# Nanobody variants against a bacterial SnoaL-like domain-containing protein

Target sequence: MTTSEIATVLAWHDALNAADIETLVALSTDDIDIGDAHGAVQGHDALRGWASSLTTTAELGRMYVHHGVVVVEQKITSGEDPGIARTGAAAFRVVQDHVASVFRHEDLASALAATELTEDDLVD

Starting nanobody (VHH): QLQLVESGGGLVQPGGSLRLSCEASGFVSSIIGMGWYRQAPGKQRELVAFIVNGGSTYYADSVKGRFTISRDNAKNTVYLQMNSLRPEDTAIYYCAKLGRVLSGGRPRYEKYWGKGTPVTVSS

Folding the sequences together gives this model.
């Protein structure tokens, strides 16, 4: 069942884009991991710091879902230079309606490979 | 306490249209998102459409192009326009809202459900 994963990820992402830190924390586990290829940080305090320092926003594209893992394609723009955009992806793990981890990837292929999701998992 | 009331369901012929609405009564605090779920007899409840506070939407593949979710921000009301209805759309449709609350000084989220409005698509 994909009901909780999709709604949770959509709401989490919307809160991040709006800089709504309290909603972001409310949708995250106490020990949430936030990472990328360079490393990871953990917990609500780390999430607040990470989100507050973020200078980009992302629009969601294709979404893949399998048993609590959600991969979303992203179009990422800088708030300082909105004429420059790149594609990327994020992999989410959702546990009982909360985001337990988010890992940023350079592209959709990397995120799908890391999570072992395939085109059969595409929801939109 | 927040109470959700769906309306607009009923009996309709295949190819017909219905518009569901979901109004909140009682206390309404920080709403994160709202949407429509449905449950057909013998099936699990499934997400049909969802809209987040920032305006982004999601649709289940089975209804994409036929259903439209919208929101009246002034009334904090969510709607589901259902066009080109098919027998497989027959279900009880539930409004859901995700709210942010403080519990013990910590932000927490809660999901609120309506009682459901039946939709039957039949000749």
């Amino acid at each position: 069942m994909t009901t909780s994963e999709i709604a949770t990820v959509l709401a989490w992402h919307d809160a991040l884009n709006a800089a709504d830190i309290e909603t972001l924390v409310a949708l995250s586990t106490d020990d949430i991991d936030i990472g990328d290829a360079h490393g990871a940080v953990q917990g609500h305090d780390a999430l607040r710091g990470w989100a507050s320092s973020l200078t980009t926003t992302a629009e969601l594209g294709r979404m893949y879902v399998h048993h609590g893992v959600v991969v979303v394609e992203q179009k990422i723009t800088s708030g300082e230079d909105p004429g420059i955009a790149r594609t990327g992806a994020a992999a989410f793990r959702v546990v009982q309606d909360h985001v337990a981890s988010v890992f940023r990837h350079e592209d959709l292929a990397s995120a799908l490979a890391a999570t072992e999701l395939t085109e059969d998992d595409l929801v939109d | 306490q927040l109470q959700l009331v769906e309306s607009g369901g009923g009996l309709v012929q295949p190819g017909g249209s219905l518009r569901l609405s979901c109004e909140a009564s009682g206390f309404v605090s920080s709403i994160i998102g709202m949407g429509w779920y449905r449950q057909a007899p013998g099936k699990q409840r499934e997400l049909v459409a969802f809209i987040v506070n920032g305006g982004s939407t999601y649709y289940a593949d089975s209804v994409k192009g036929r259903f439209t979710i919208s929101r009246d921000n002034a009334k904090n009301t969510v709607y589901l326009q259902m066009n080109s209805l098919r027998p497989e759309d027959t279900a009880i449709y539930y409004c859901a809202k995700l709210g942010r609350v403080l519990s013990g000084g910590r932000p927490r989220y809660e999901k609120y459900w309506g009682k459901g409005t039946p939709v039957t698509v039949s000749s």

The site on the SnoaL-like target was mainly helical. Nanobody CDR2 lay against target I6, A7, L10 and D14, while CDR3 covered target E22, T23 and V25 to L27 and reached D97 and H98. CDR1 also touched the helices, and framework residues met the target's N-terminus. All structures and binding outcomes here came from computation, not measurement.

Residues are numbered sequentially along each chain. Every mutation was made in the nanobody, and each round was compared with its parent, the best design up to that point.

## Round 1: V52M and P107K

V52 in CDR2 rested against target L10 and D14, and P107 in CDR3 against target V25 and A26. Predicted affinity fell, and the parent was kept. The variant could not be placed reliably on the target, leaving the cause unresolved.

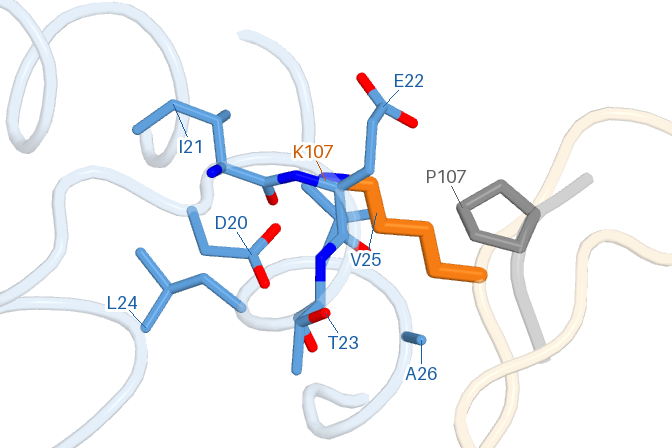
P107K overlaid on the parent's pose near target E22, V25 and A26, with the old side chain gray, the new one orange and target residues blue. These views use one predicted model apiece and draw its polar contacts as dashes; some don't hold up in repeat predictions, and the text doesn't count them.

## Round 2: Y109K

Y109 in CDR3 contacted target L27, D97 and H98 and hydrogen-bonded to the D97 backbone. The variant was expected to be a much weaker binder and was dropped. No dependable pose emerged, though lost aromatic packing may have mattered in this version of the loop.

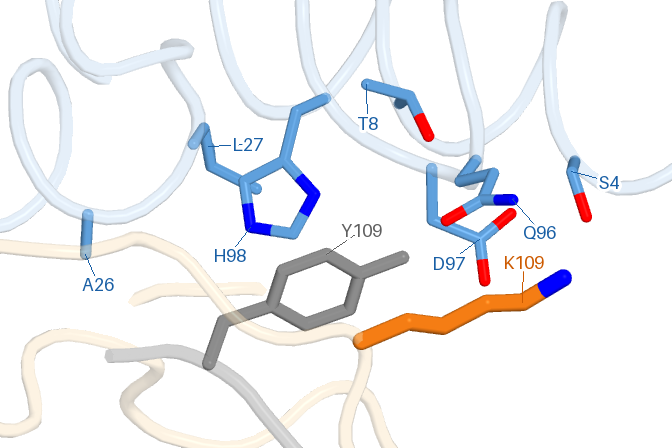
Y109K overlaid on the parent's pose beside target L27, D97 and H98.

## Round 3: G99V and Y109K

The same replacement of Y109, next to target L27, D97 and H98, was paired with a mutation of CDR3 G99, which had no consistent target contact. The modelled interaction became much stronger, and both mutations were carried forward.

K109 retained the contact with target L27 and the hydrogen bond to the D97 backbone, while V99 formed no lasting contact. Only G99V separated this variant from round 2, so valine made the difference when K109 was present. It may have acted indirectly, restricting a loop that glycine had left flexible.

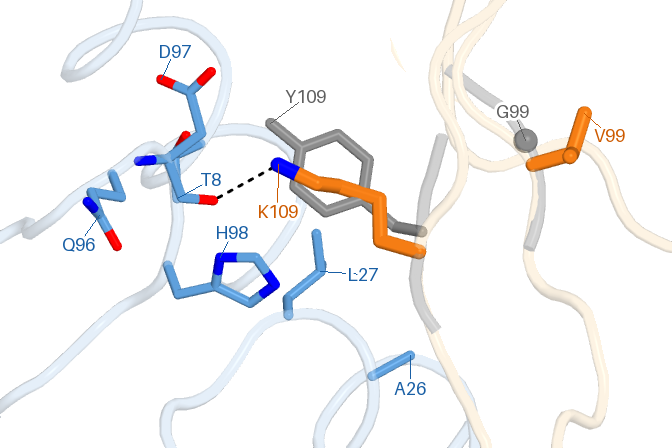
Y109K and G99V, shown with target L27, D97 and H98.

## Round 4: M34S and R108I

M34 in CDR1 had no regular contact with the target, whereas R108 in CDR3 formed a salt bridge with target D30. Predicted affinity rose, making this variant the parent. S34 also stayed off the interface, I108 only grazed target A26, and nanobody P107 lost its contact with A26. These contacts did not explain the gain, and neither mutation was tested alone.

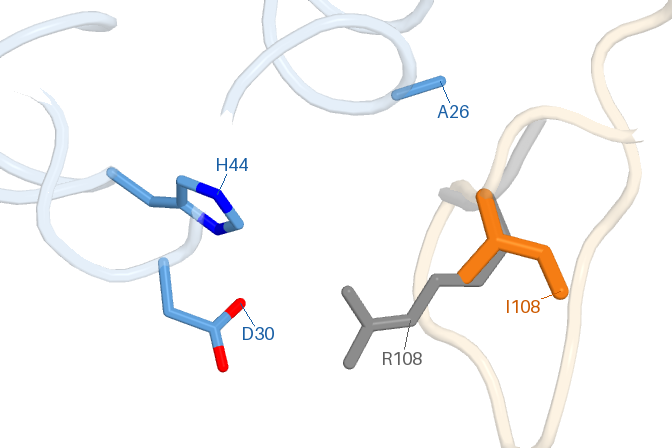
R108I, shown with target A26, D30 and H44.

## Round 5: F50V and K109D

F50 in CDR2 sat against target A7. K109 touched target A26 and L27 and hydrogen-bonded to the D97 backbone. The modelled interaction weakened sharply, so the parent stood. With no reliable pose, either mutation could have been responsible: valine might not reach target A7, and aspartate cannot donate lysine's hydrogen bond and might repel target D97.

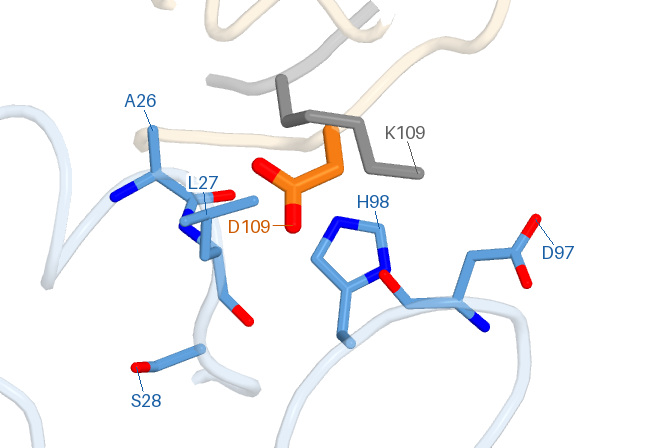
K109D superimposed on the parent's pose near target A26, L27 and D97.

## Round 6: K111D

K111 in CDR3 made only glancing contact with target S4 and D97. Reversing its charge raised predicted affinity greatly, and D111 was carried forward. The aspartate packed against target T3, despite lying near the like-charged target D97. A better fit of the short side chain, or the removal of a positive charge close to nanobody K109, may have outweighed that repulsion.

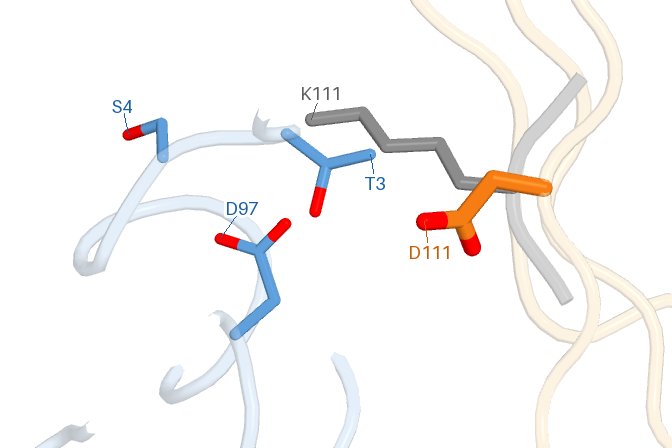
K111D, shown with target T3, S4 and D97.

## Round 7: D111G

This mutation removed the side chain lying against target T3 and near D97. The result was expected to be a weaker binder, and D111 stayed. Glycine made no persistent target contact, suggesting that packing on T3, or a less flexible backbone, was worth more than relief from the neighboring negative charge.

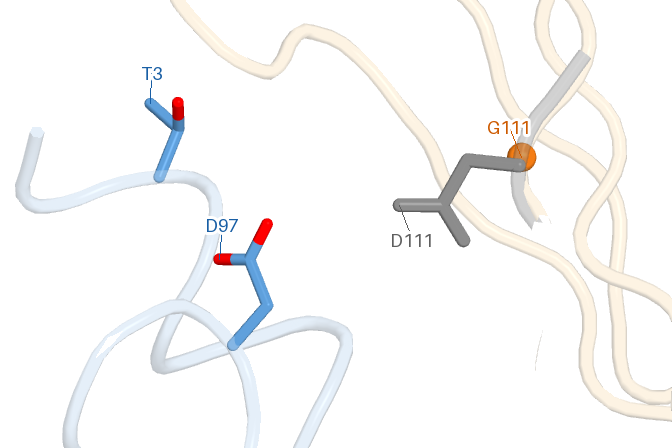
D111G beside target T3 and D97.

## Round 8: F50W and N53G

Within CDR2, F50 contacted target A7 and N53 brushed target D14. Predicted affinity dropped steeply, and neither mutation was kept. The pose shifted, with neither new residue holding a target contact. Salt bridges from nanobody K64 to target D124 and from nanobody R100 to target D20 also disappeared. Tryptophan may have been too bulky, although glycine could also have loosened the loop.

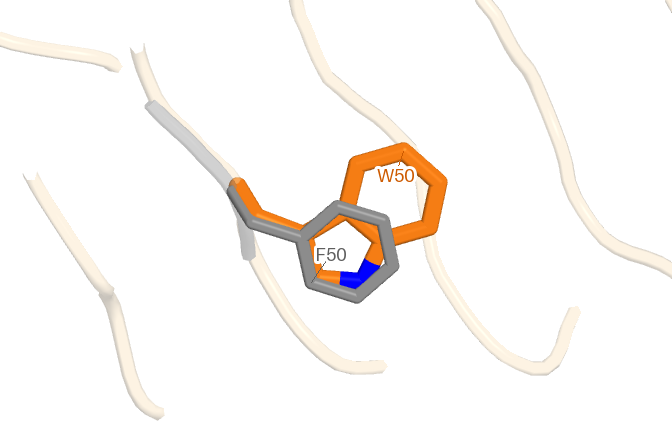
F50W with the parent overlaid on the variant's pose and no target residue close enough to draw.

## Round 9: F50M and L98D

F50 lay on target A7, and L98 in CDR3 on target T3. The modelled interaction was far weaker than that of the parent, which was retained. The nanobody adopted a different pose, in which M50 had no stable contact and D98 formed a salt bridge with target R93. That charge pair apparently could not make up for the packing of two hydrophobic side chains.

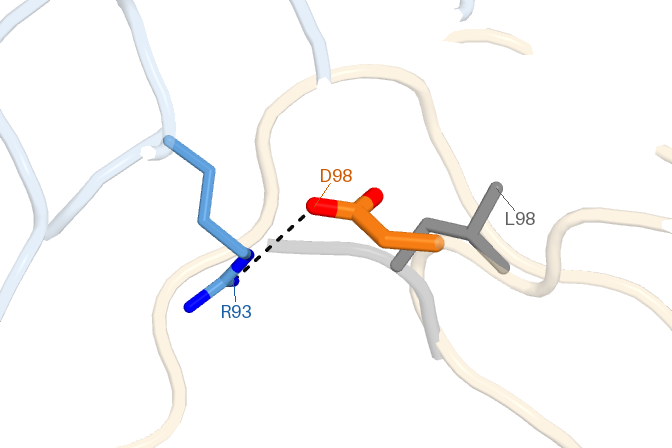
L98D and target R93, with the parent overlaid on the variant's pose.

## Round 10: Y58W and R100H

Y58 in CDR2 covered target I6 and L10. R100 in CDR3 packed along target E22, T23 and A26, with a hydrogen bond to T23 and a salt bridge to D20. Predicted affinity was essentially unchanged, and the parent remained.

W58 preserved both contacts, consistent with another aromatic ring suiting that hydrophobic patch. H100 kept everything except the salt bridge. Possibly in compensation, nanobody P107 regained target A26, and nanobody K109 exchanged packing on target D97 for a salt bridge.

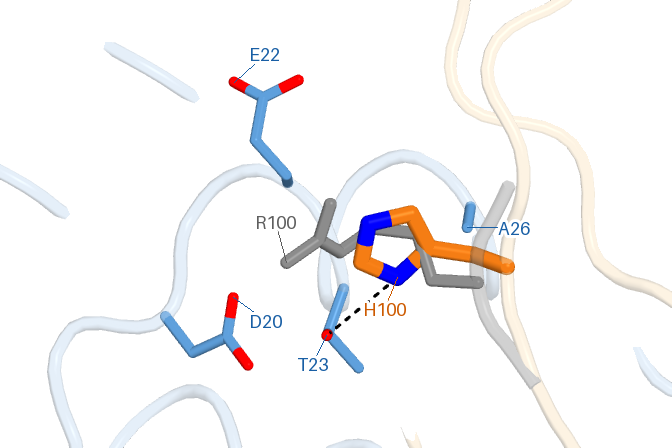
R100H, shown with target D20, E22, T23 and A26.

## Round 11: Y58M and K109Q

In the parent, Y58 touched target I6 and L10, and K109 touched target L27 and D97. This pair gave a much weaker predicted binder and was set aside. M58 reached only I6 and Q109 only L27, although nanobody V52 gained target A11. Losing the ring over L10, the positive charge near D97, or both probably accounted for the decline.

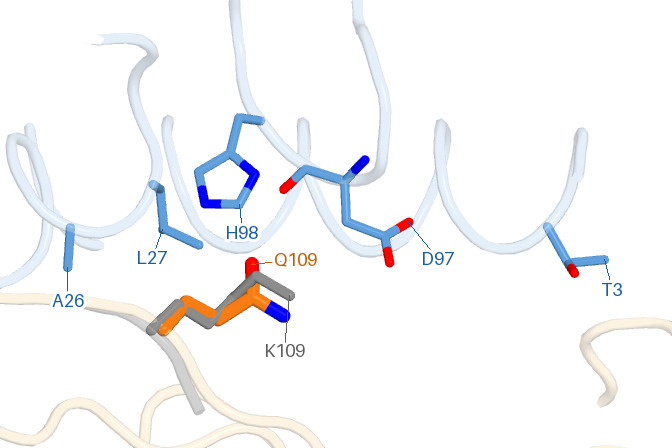
K109Q near target L27, D97 and H98.

## Round 12: V52R and R100H

V52 contacted target L10 and D14, while R100 engaged target D20, E22, T23 and A26. A large fall in predicted affinity left the parent in place. No trustworthy pose was obtained. Since H100 had been tolerated alongside W58, crowding by the long, charged R52 was the likelier cause, though it was not tested alone.

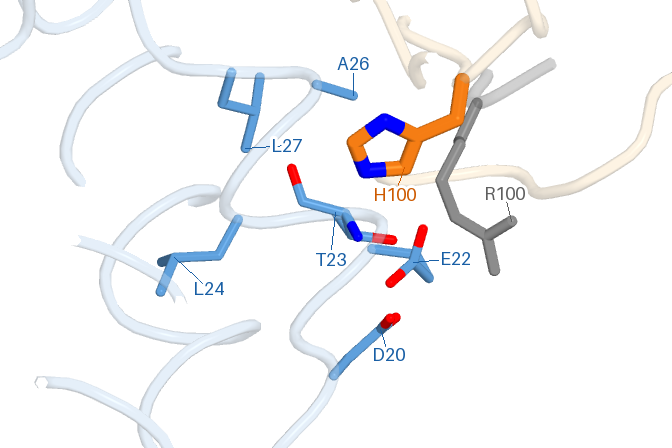
R100H overlaid on the parent's pose near target D20, E22, T23 and A26.

## Round 13: G54S and Y58T

In CDR2, the backbone of G54 hydrogen-bonded to target D14, and Y58 lay over target I6 and L10. The modelled interaction got weaker, and the mutations were discarded.

S54 kept the backbone bond and added a side-chain bond to D14, while T58 still touched I6 and L10. Nanobody N53 also gained a backbone bond to D14, and V52 reached target A11. The contacts alone did not explain the loss, but threonine may have buried less surface than tyrosine.

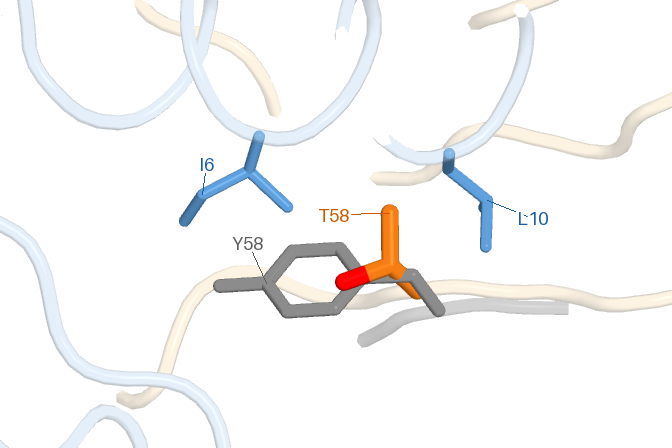
Y58T beside target I6 and L10.

## Round 14: I108V

I108 in CDR3 lightly touched target A26. The variant was expected to bind about as well as the parent, which was kept. V108 made the same marginal contact, and nanobody P107 picked up A26. Isoleucine's extra carbon appeared to matter little at this edge of the interface.

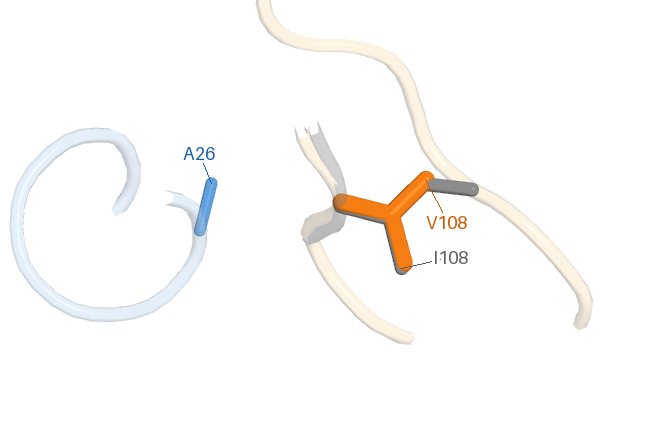
I108V beside target A26.

## Round 15: R100H and P107H

R100 bridged to target D20 and contacted E22, T23 and A26, while P107 rested on target E22 and V25. Predicted affinity declined, so neither mutation advanced.

H100 again lacked the D20 bridge, and H107 touched only E22. Nanobody K109 gained a hydrogen bond to target T3 and traded packing on target D97 for a salt bridge. Given round 10, losing proline's rigidity or its V25 contact was a plausible cause, but a contribution from H100 could not be excluded.

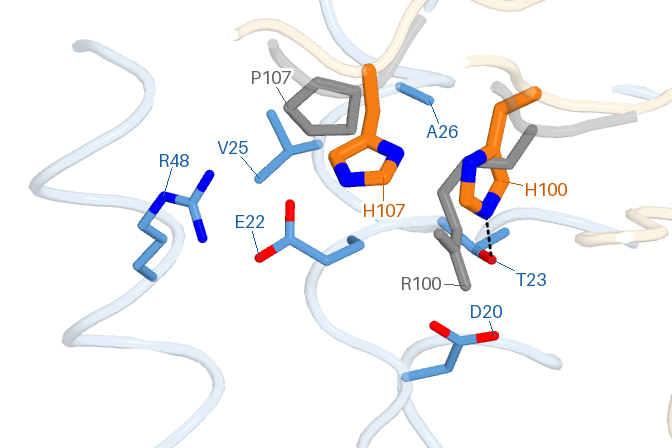
R100H and P107H, shown with target D20, E22, T23, V25 and A26.

## Round 16: V52Y and D111E

V52 sat against target L10 and D14, and D111 against target T3, close to D97. Enlarging both side chains made the modelled interaction far weaker, and the parent was retained. The pose was too uncertain to interpret. Predicted affinity had fallen with every larger residue at position 52, suggesting limited room, but each had come with a second mutation.

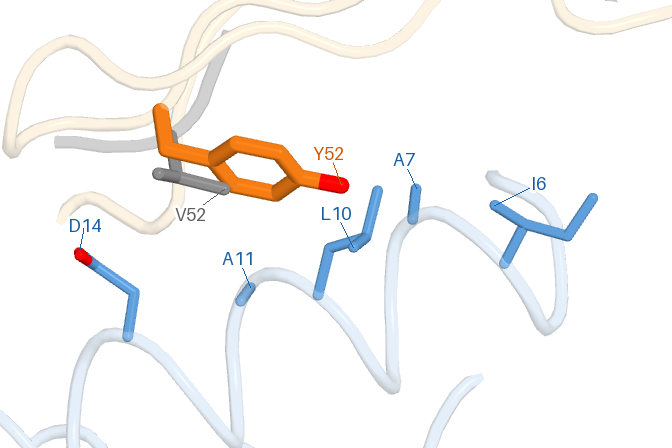
V52Y overlaid on the parent's pose near target L10, A11 and D14.

## The best design and what the predictions favor

The round 6 variant ranked highest and was expected to be a much stronger binder than the start. It carried M34S, G99V, R108I, Y109K and K111D, and its interface was predicted with confidence.

Final sequence: QLQLVESGGGLVQPGGSLRLSCEASGFVSSIIGSGWYRQAPGKQRELVAFIVNGGSTYYADSVKGRFTISRDNAKNTVYLQMNSLRPEDTAIYYCAKLVRVLSGGRPIKEDYWGKGTPVTVSS

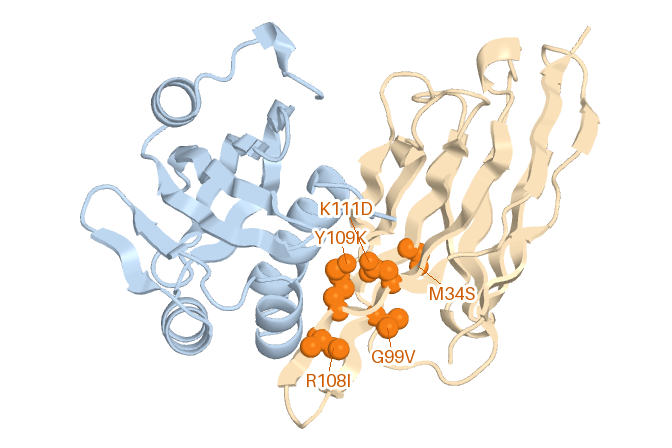
The final complex, with the target pale blue, the nanobody pale orange and side chains that differ from the start as orange spheres.

Along the target's first helix, the predictions favor closely fitted hydrophobic CDR2 residues: F50 on target A7, compact V52 on target L10 and D14, and an aromatic ring at 58 over target I6 and L10. The backbone of nanobody G54 adds a hydrogen bond to target D14. On the adjacent helix, they favor a residue at 100 that both packs and hydrogen-bonds to target T23, together with proline at 107 against target V25.

Near target T3 and D97, the preferred nanobody combination is L98, K109 and D111, with K109 favored when position 99 holds valine rather than glycine. Framework Y37, R45, L47 and W113 line the target's N-terminus, and position 108 accepts isoleucine or valine.

The predictions argue against glycine at 111. Less certainly, because the mutations came in pairs, they also disfavor replacing F50, L98 or P107, enlarging V52, removing the ring at 58, and putting aspartate or glutamine at 109. Extra hydrogen bonds or salt bridges did not by themselves ensure higher predicted affinity.